The coiled coil domain-containing protein from Betaproteobacteria poses a problem of mixed chemistry. Its helices present a long surface on which leucines and phenylalanines lie between acidic side chains on one flank and lysines on the other, so a binder has to cover a greasy strip while accommodating the charges beside it. The starting design was a 78-residue minibinder that met this surface with two helices. All structures here were modelled, and effects on binding were computed from them rather than measured.

Target sequence: MSQRAEYISKMETQLDKLNEKMSSLESAAQEAKEEARQTYKEEMGKLRVKSKGALAKLEELKASTEDSWETMVGDMEKMHDAFTHSFFSFFQVPSSGSGEKSAKAGHSDAPKKA

Starting binder sequence: MRERERERERARRRAAIKARLQRQIQIMQQFIERIERALEELPGGEEEEAEELRFRLSTMREFKPILKEQYELMSELD

This is the structural model for those sequences.
Amino acid sequence: MSQRAEYISKMETQLDKLNEKMSSLESAAQEAKEEARQTYKEEMGKLRVKSKGALAKLEELKASTEDSWETMVGDMEKMHDAFTHSFFSFFQVPSSGSGEKSAKAGHSDAPKKA
Amino acid sequence: MRERERERERARRRAAIKARLQRQIQIMQQFIERIERALEELPGGEEEEAEELRFRLSTMREFKPILKEQYELMSELD
């Protein structure tokens, strides 16, 4: 398999995995608690935009030639990175807004480094 | 020559992406550990909260390998 073909295949696999997870999160966003639901919807919108952009760049890369594809790799990598980053930002959203307490670390009387 | 500059640019771009992926993987692992503790400390009878935490945990555990595969892709194309 050529270097171009191998790259396209690996990138397509990664986008497929990200898009599958995005679809799963769309369902979860509709069922999320009200406290987090608006944030989930905003993040889903960003994910959809990034997904479409990354897929469009992949299609451009597939249509490229051996001479032109290296220039397009930069754009593809930027778009894929942006998609992954937006997806990652989704996972930073707290579920209930008050689920964890820093005081739990303060409640522990465990000695340092035993 | 332009070829040399393109190679350096690609290497720098891929190195930057790999560094971000590595940081994202670390943060994801920290969230996983936080969620695991929250599940263990959750009182019985909080089934709705437990289900949401399990969903987030499962999702993060699935997503982390995808980030690792991205890291490997960038390394293979150096």
């Amino acid at each position: 398999m050529s270097q171009r073909a191998e790259y396209i295949s690996k990138m397509e696999t990664q986008l497929d995995k990200l898009n599958e997870k995005m679809s799963s999160l769309e369902s979860a966003a509709q069922e999320a608690k009200e406290e987090a639901r608006q944030t989930y919807k905003e993040e889903m919108g960003k994910l959809r935009v990034k997904s479409k952009g990354a897929l469009a760049k992949l299609e451009e890369l597939k249509a490229s030639t051996e001479d032109s594809w290296e220039t397009m790799v930069g754009d593809m990598e930027k778009m894929h990175d942006a998609f992954t980053h937006s997806f990652f930002s989704f996972f930073q959203v707290p579920s209930s807004g008050s689920g964890e307490k820093s005081a739990k670390a303060g409640h522990s009387d465990a000695p340092k480094k035993a | 020559m332009r070829e040399r500059e393109r190679e350096r640019e690609r290497a720098r771009r891929r190195a930057a992406i790999k560094a971000r992926l590595q940081r994202q993987i670390q943060i994801m692992q920290q969230f996983i550990e936080r969620i695991e503790r929250a599940l263990e400390e959750l009182p019985g009878g909080e089934e709705e909260e437990a289900e949401e935490l399990r969903f987030r945990l499962s999702t993060m555990r699935e997503f982390k390998p995808i980030l690792k595969e991205q890291y490997e892709l960038m390394s293979e194309l150096d």

## Trial 1: Positions 28 and 53

The binder received valine in place of Met28, which lay against target Phe88 and Phe91, and histidine in place of Leu53, which had no regular partner. Predicted affinity decreased sharply. No reliable bound arrangement emerged. Valine may have been too short to reach the rings, although the histidine could also have contributed.

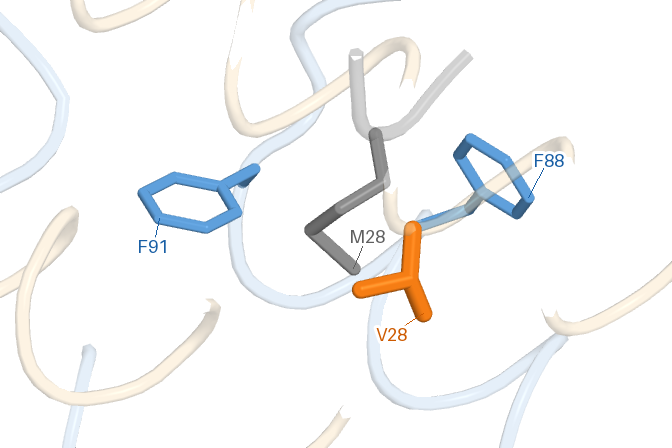
Valine (orange) in place of binder Met28 (gray), with target Phe88 and Phe91 (blue). Each close-up shows one of several predicted models, with close polar atoms joined by dashes; some don't hold up in repeat predictions, and the text doesn't count them.

## Trial 2: Positions 17 and 48

Glutamate in place of Ile17 came with leucine in place of Glu48. The isoleucine had touched target Glu77 and Asp81, while Glu48 had paired with target Lys33. The result was a large predicted loss, with no dependable placement of the binder. Pushing a carboxylate into an acidic patch was a likely cause, perhaps compounded by removing the salt bridge.

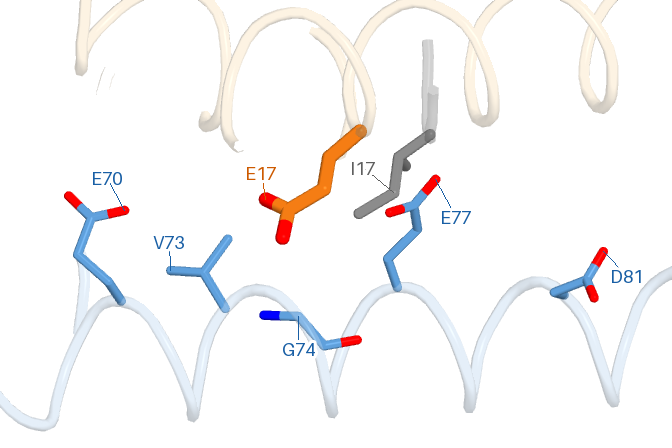
Glutamate in place of Ile17, with target Val73, Gly74, Glu77 and Asp81.

## Trial 3: Positions 14, 31 and 48

This trial put histidine in place of Arg14, arginine in place of Phe31 and aspartate in place of Glu48. Arg14 and Glu48 had formed salt bridges to target Glu77 and Lys33, respectively, and Phe31 had touched target Gln92. The combination was predicted to weaken binding. Each position kept its partner, but His14 offered only a hydrogen bond, so weaker charge pairing may have been part of the cost.

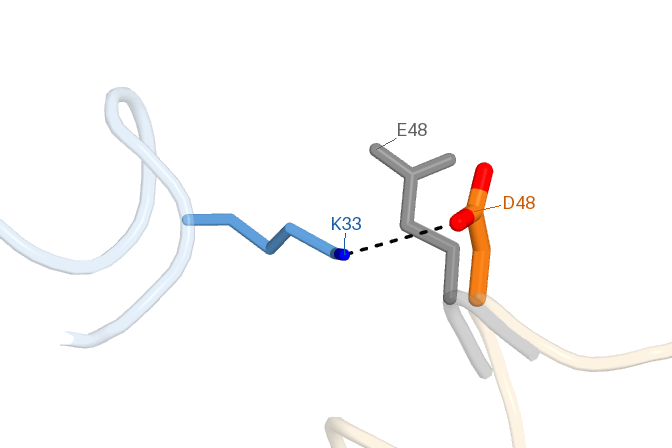
Aspartate in place of Glu48 beside target Lys33, with the old binder superimposed on the new pose.

## Trial 4: Positions 17, 24 and 59

Next came glutamine in place of Ile17, valine in place of Gln24 and leucine in place of Thr59. Ile17 had rested on target Glu77 and Asp81, and Thr59 on target Phe91; Gln24 had touched target Phe88 and hydrogen-bonded to His85. These mutations were predicted to destabilize the complex severely, leaving its geometry uncertain. Valine's side chain cannot make that hydrogen bond, which was one plausible but unisolated cause.

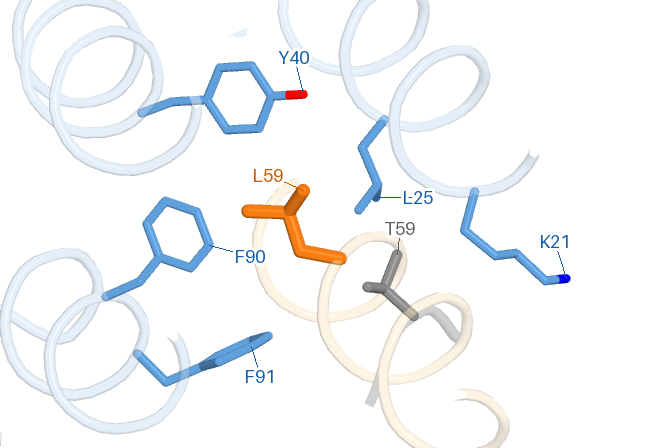
Leucine in place of Thr59, with target Leu25, Tyr40, Phe90 and Phe91.

## Trial 5: Position 14

The sole mutation was tryptophan in place of Arg14, a salt-bridge partner of target Glu77. Predicted affinity fell steeply, and the binder found no convincing position. A bulky neutral ring was probably a poor substitute for a flexible cation beside this acid.

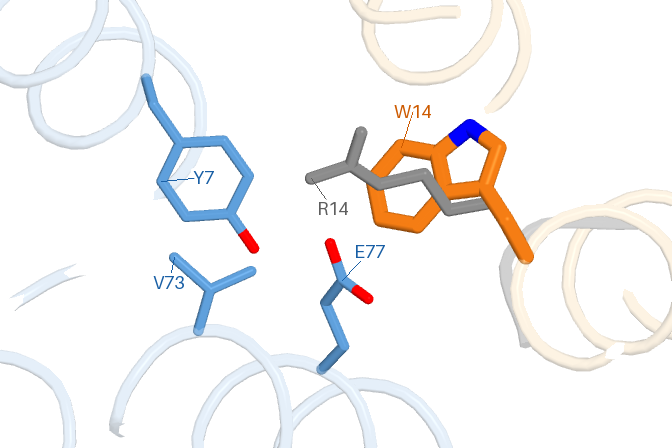
Tryptophan in place of Arg14, overlaid on the earlier pose, with target Tyr7, Val73 and Glu77.

## Trial 6: Positions 20, 62 and 69

The variant carried serine in place of Arg20, arginine in place of Glu62 and aspartate in place of Glu69. The original residues had formed salt bridges with target Asp81, Lys21 and Lys17, respectively, and Glu69 had also hydrogen-bonded to target Gln14. A large predicted loss followed, without a trustworthy structure. The charge removal at 20 and reversal at 62 seemed likelier causes than the shorter acid at 69.

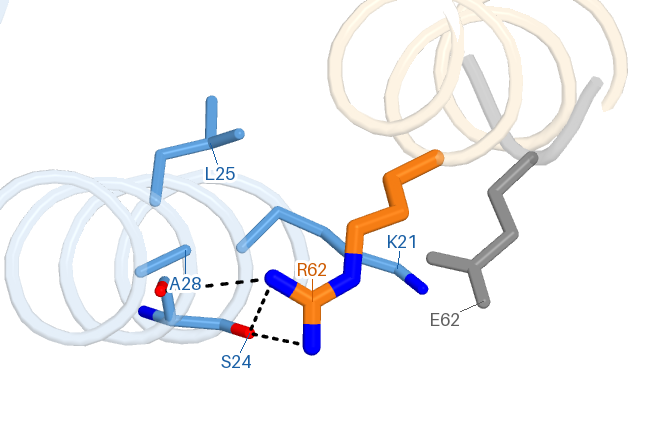
Arginine in place of Glu62, with target Lys21, Ser24, Leu25 and Ala28.

## Trial 7: Positions 14 and 48

Tyrosine in place of Arg14 and alanine in place of Glu48 changed the ionic partners of target Glu77 and Lys33. Together they were predicted to weaken binding greatly. New contacts could not be assigned, but the result echoed the tryptophan variant and suggested a preference for positive charge at binder position 14.

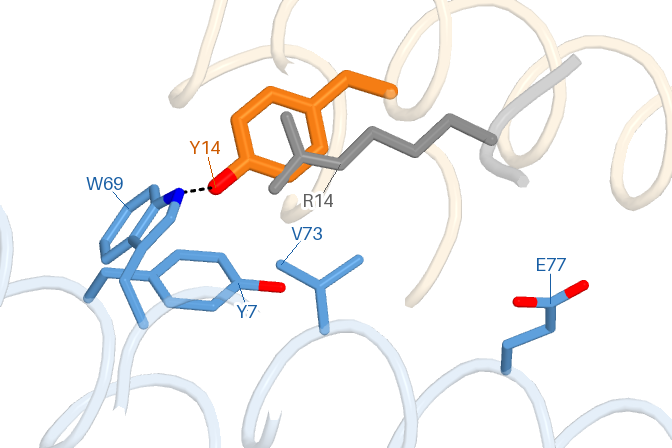
Tyrosine in place of Arg14, with target Tyr7, Trp69, Val73 and Glu77.

## Trial 8: Positions 52 and 69

Alanine went in place of Glu52, which had touched target Ser95, and arginine in place of Glu69, the partner of target Gln14 and Lys17. Predicted affinity dropped heavily, and the binding geometry was unresolved. Repulsion between the new arginine and the target lysine was a reasonable explanation, though the alanine's share remained unknown.

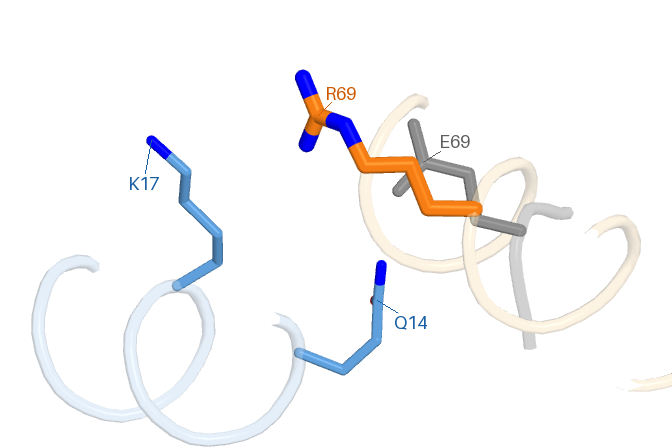
Arginine in place of Glu69, with target Gln14 and Lys17.

## Trial 9: Positions 55 and 56

Leucine in place of Phe55 accompanied tyrosine in place of Arg56. Phe55 had covered target Leu25 and Ala28, whereas Arg56 had only grazed target Tyr40, Phe91 and the stretch from Val93 to Ser95. The pair was predicted to destabilize the complex strongly. With no credible structure to inspect, reduced hydrophobic coverage at 55 could not be distinguished from a poorly fitting ring at 56.

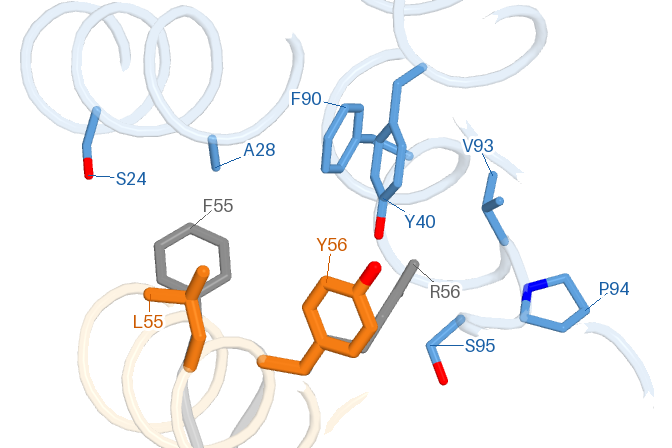
Leucine in place of Phe55 and tyrosine in place of Arg56, overlaid on the earlier pose, with target Ala28, Tyr40, Phe90 and Pro94.

## Trial 10: Position 73

Still on the starting design, phenylalanine went in place of Leu73, which had leaned on target Lys10 and Met11. Predicted affinity increased, and this became the baseline. The ring kept those partners and added target Gln14 and His80, probably filling the space between helices more completely. Farther away, binder Phe55 reached target Phe90, and binder Thr59 met target Leu25.

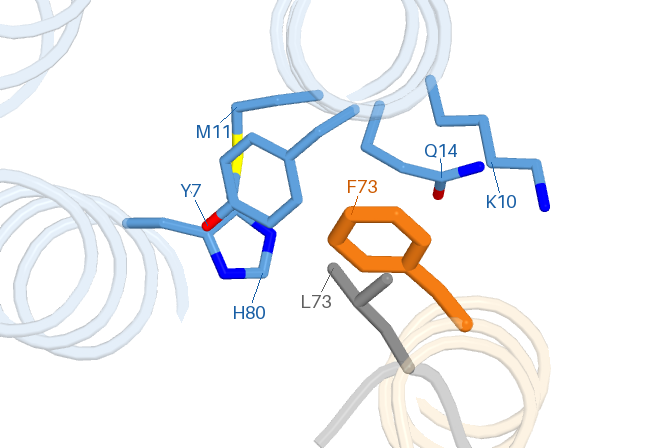
Phenylalanine in place of Leu73, with target Lys10, Met11, Gln14 and His80.

## Trial 11: Positions 37 and 63

The mutations were leucine in place of Arg37, which had no persistent target contact, and isoleucine in place of Phe63, which sat against target Leu18, Phe87 and Phe91. They were predicted to stabilize the complex, and both were carried forward. Ile63 retained the target phenylalanines and exchanged Leu18 for Leu25, while binder Leu37 stayed off the interface. A compact branched side chain may have fitted better, though an indirect effect from position 37 was also possible.

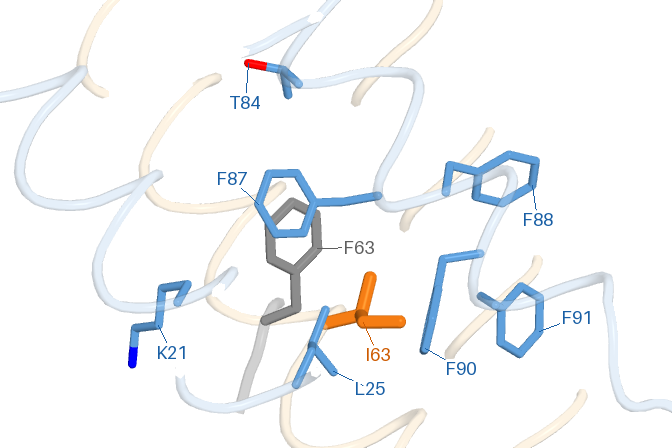
Isoleucine in place of Phe63, with target Leu25, Phe87, Phe88 and Phe91.

## Trial 12: Position 77

Glycine was tried in place of Leu77, which had rested against target Tyr7. The predicted loss was large. Glycine made no lasting contact and the binder shifted, separating its Ile63 from target Leu25 and its Leu67 from target Phe88. The leucine probably anchored the end of the helix, which glycine may also have frayed.

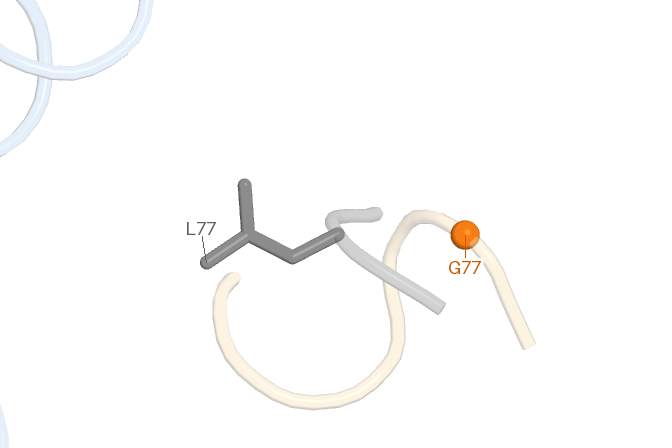
Glycine in place of Leu77, with the old binder superimposed on the new pose.

## Trial 13: Positions 7 and 70

Arginine in place of Glu7, which lacked a regular partner, came with serine in place of Gln70. That glutamine had touched target Gln14, Leu18 and Thr84 and hydrogen-bonded to His80. The pair was predicted to strengthen binding and entered the baseline. Ser70 hydrogen-bonded to target Gln14 and Thr84, while Arg7 remained unengaged. A small hydroxyl plausibly suited this polar spot, although longer-range attraction from the arginine could have helped.

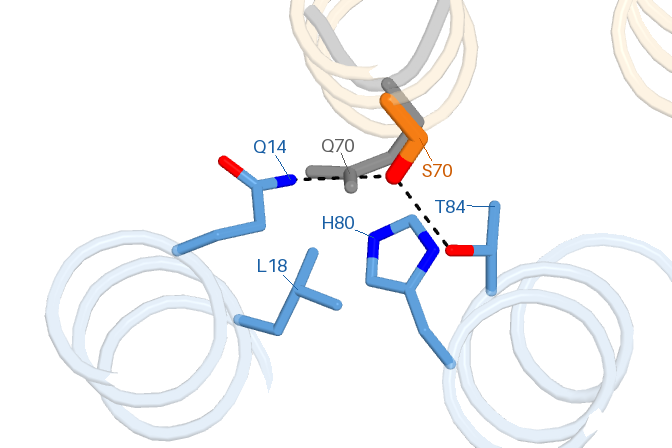
Serine in place of Gln70, with target Gln14, Leu18, His80 and Thr84.

## Trial 14: Positions 49, 69 and 70

This variant had tyrosine in place of Glu49, asparagine in place of Glu69 and leucine in place of Ser70. Glu49 had been free of steady contacts, Glu69 had paired with target Lys17, and Ser70 had bonded to target Gln14 and Thr84. Predicted affinity decreased drastically, with no well-defined complex. Asparagine lacks the charge and leucine the hydroxyl behind those interactions, so either could have been responsible.

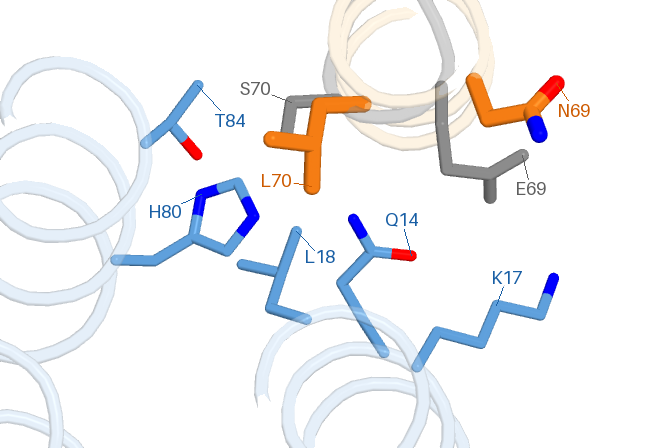
Leucine in place of Ser70 and asparagine in place of Glu69, overlaid on the earlier pose, with target Gln14, Lys17, His80 and Thr84.

## Trial 15: Positions 28, 55 and 56

Glutamine went in place of Met28, alanine in place of Phe55 and glutamine in place of Arg56. Met28 had contacted target Phe88 and Phe91, and Phe55 had covered target Ala28, Glu31, Ala32 and Tyr40. Arg56 had merely brushed the target around Tyr40 and Pro94. The set was predicted to destabilize the complex. The binder moved, its Gln28 hydrogen-bonding to target Gln92, its Ala55 losing contact and its Gln56 remaining marginal. The new polar bond apparently did not repay the lost hydrophobic packing.

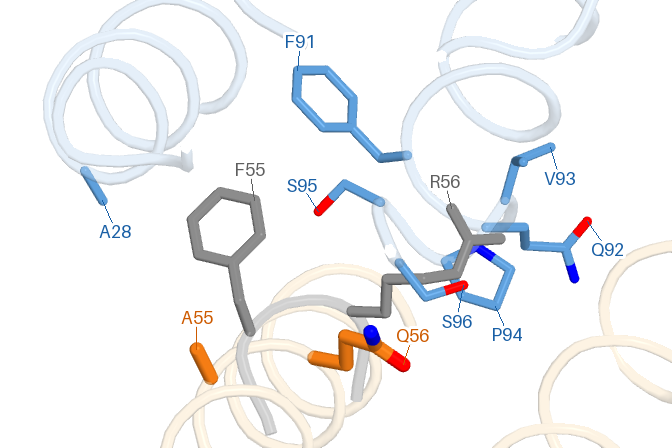
Alanine in place of Phe55 and glutamine in place of Arg56, with target Ala28, Phe91, Pro94 and Ser96.

## Trial 16: Positions 24, 35 and 59

Glutamate in place of Gln24 joined tyrosine in place of Ile35 and leucine in place of Thr59. Gln24 had engaged target His85 and Phe88, Ile35 had no consistent partner, and Thr59 by now touched target Phe90. A predicted gain made this the baseline. Glu24 preserved its predecessor's contacts, including the hydrogen bond, Leu59 met target Ala28 and Tyr40, and Tyr35 found no stable partner. Added hydrophobic packing may have helped, and the same leucine's presence in trial 4 suggested that its companions or surroundings had caused that loss.

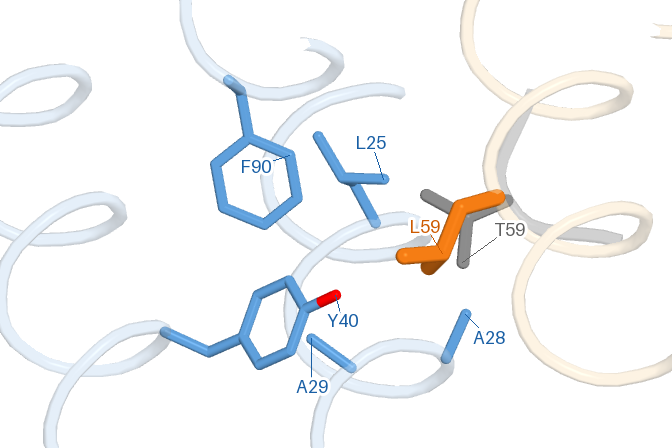
Leucine in place of Thr59, with target Leu25, Ala28, Tyr40 and Phe90.

## Trial 17: Positions 31, 56 and 69

The binder took glutamine in place of Phe31, asparagine in place of Arg56 and aspartate in place of Glu69. Phe31 had touched target Phe91 and His107, Arg56 had hydrogen-bonded to target Tyr40 and the Phe91 backbone, and Glu69 had paired with target Lys17. Predicted affinity was essentially unchanged, and the baseline stayed. Gln31 and Asn56 only skimmed the target, while Asp69 kept the salt bridge and hydrogen-bonded to target Gln14. Either the lost contacts mattered little or the effects offset one another.

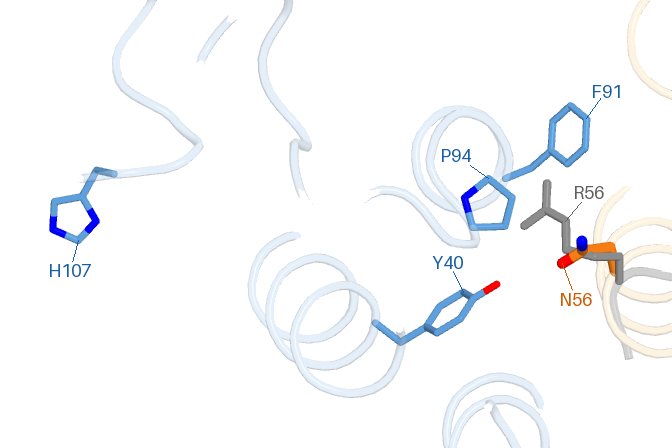
Asparagine in place of Arg56, with target Tyr40, Phe91, Pro94 and His107.

## The resulting design

The best design came from trial 16, with a large predicted gain over the start. It carried Arg7, Glu24, Tyr35, Leu37, Leu59, Ile63, Ser70 and Phe73, of which only Phe73 had been tested alone.

Final binder sequence: MRERERRRERARRRAAIKARLQREIQIMQQFIERYELALEELPGGEEEEAEELRFRLSLMREIKPILKESYEFMSELD

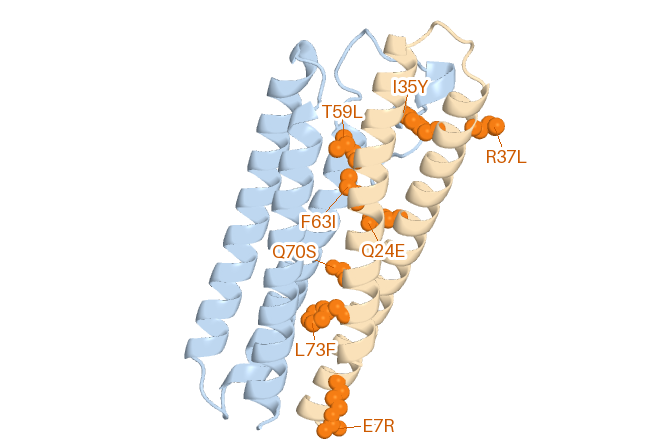
The final complex, with the target pale blue, the binder pale orange and side chains differing from the start as orange spheres.

Overall, the predictions favored a long hydrophobic face on the binder: Met28 and Ile63 against the target's phenylalanine cluster, Phe55 and Leu59 near target Tyr40, an aromatic ring at 73 and a leucine anchor at 77. They favored hydrogen-bonding side chains at binder position 24, facing target His85, and at 70, where serine reached target Gln14 and Thr84.

Along the flanks, the preferred designs held binder Arg14 and Arg20 opposite target Glu77 and Asp81, and an acid at 69, apparently of either length, opposite target Lys17. The clearest predicted liabilities were a bulky neutral ring at 14 and glycine at 77. Combined mutations also argued, less directly, against placing an acid at 17 or a base at 62 or 69, trimming the hydrophobes at 28 and 55, or making 24 and 70 nonpolar.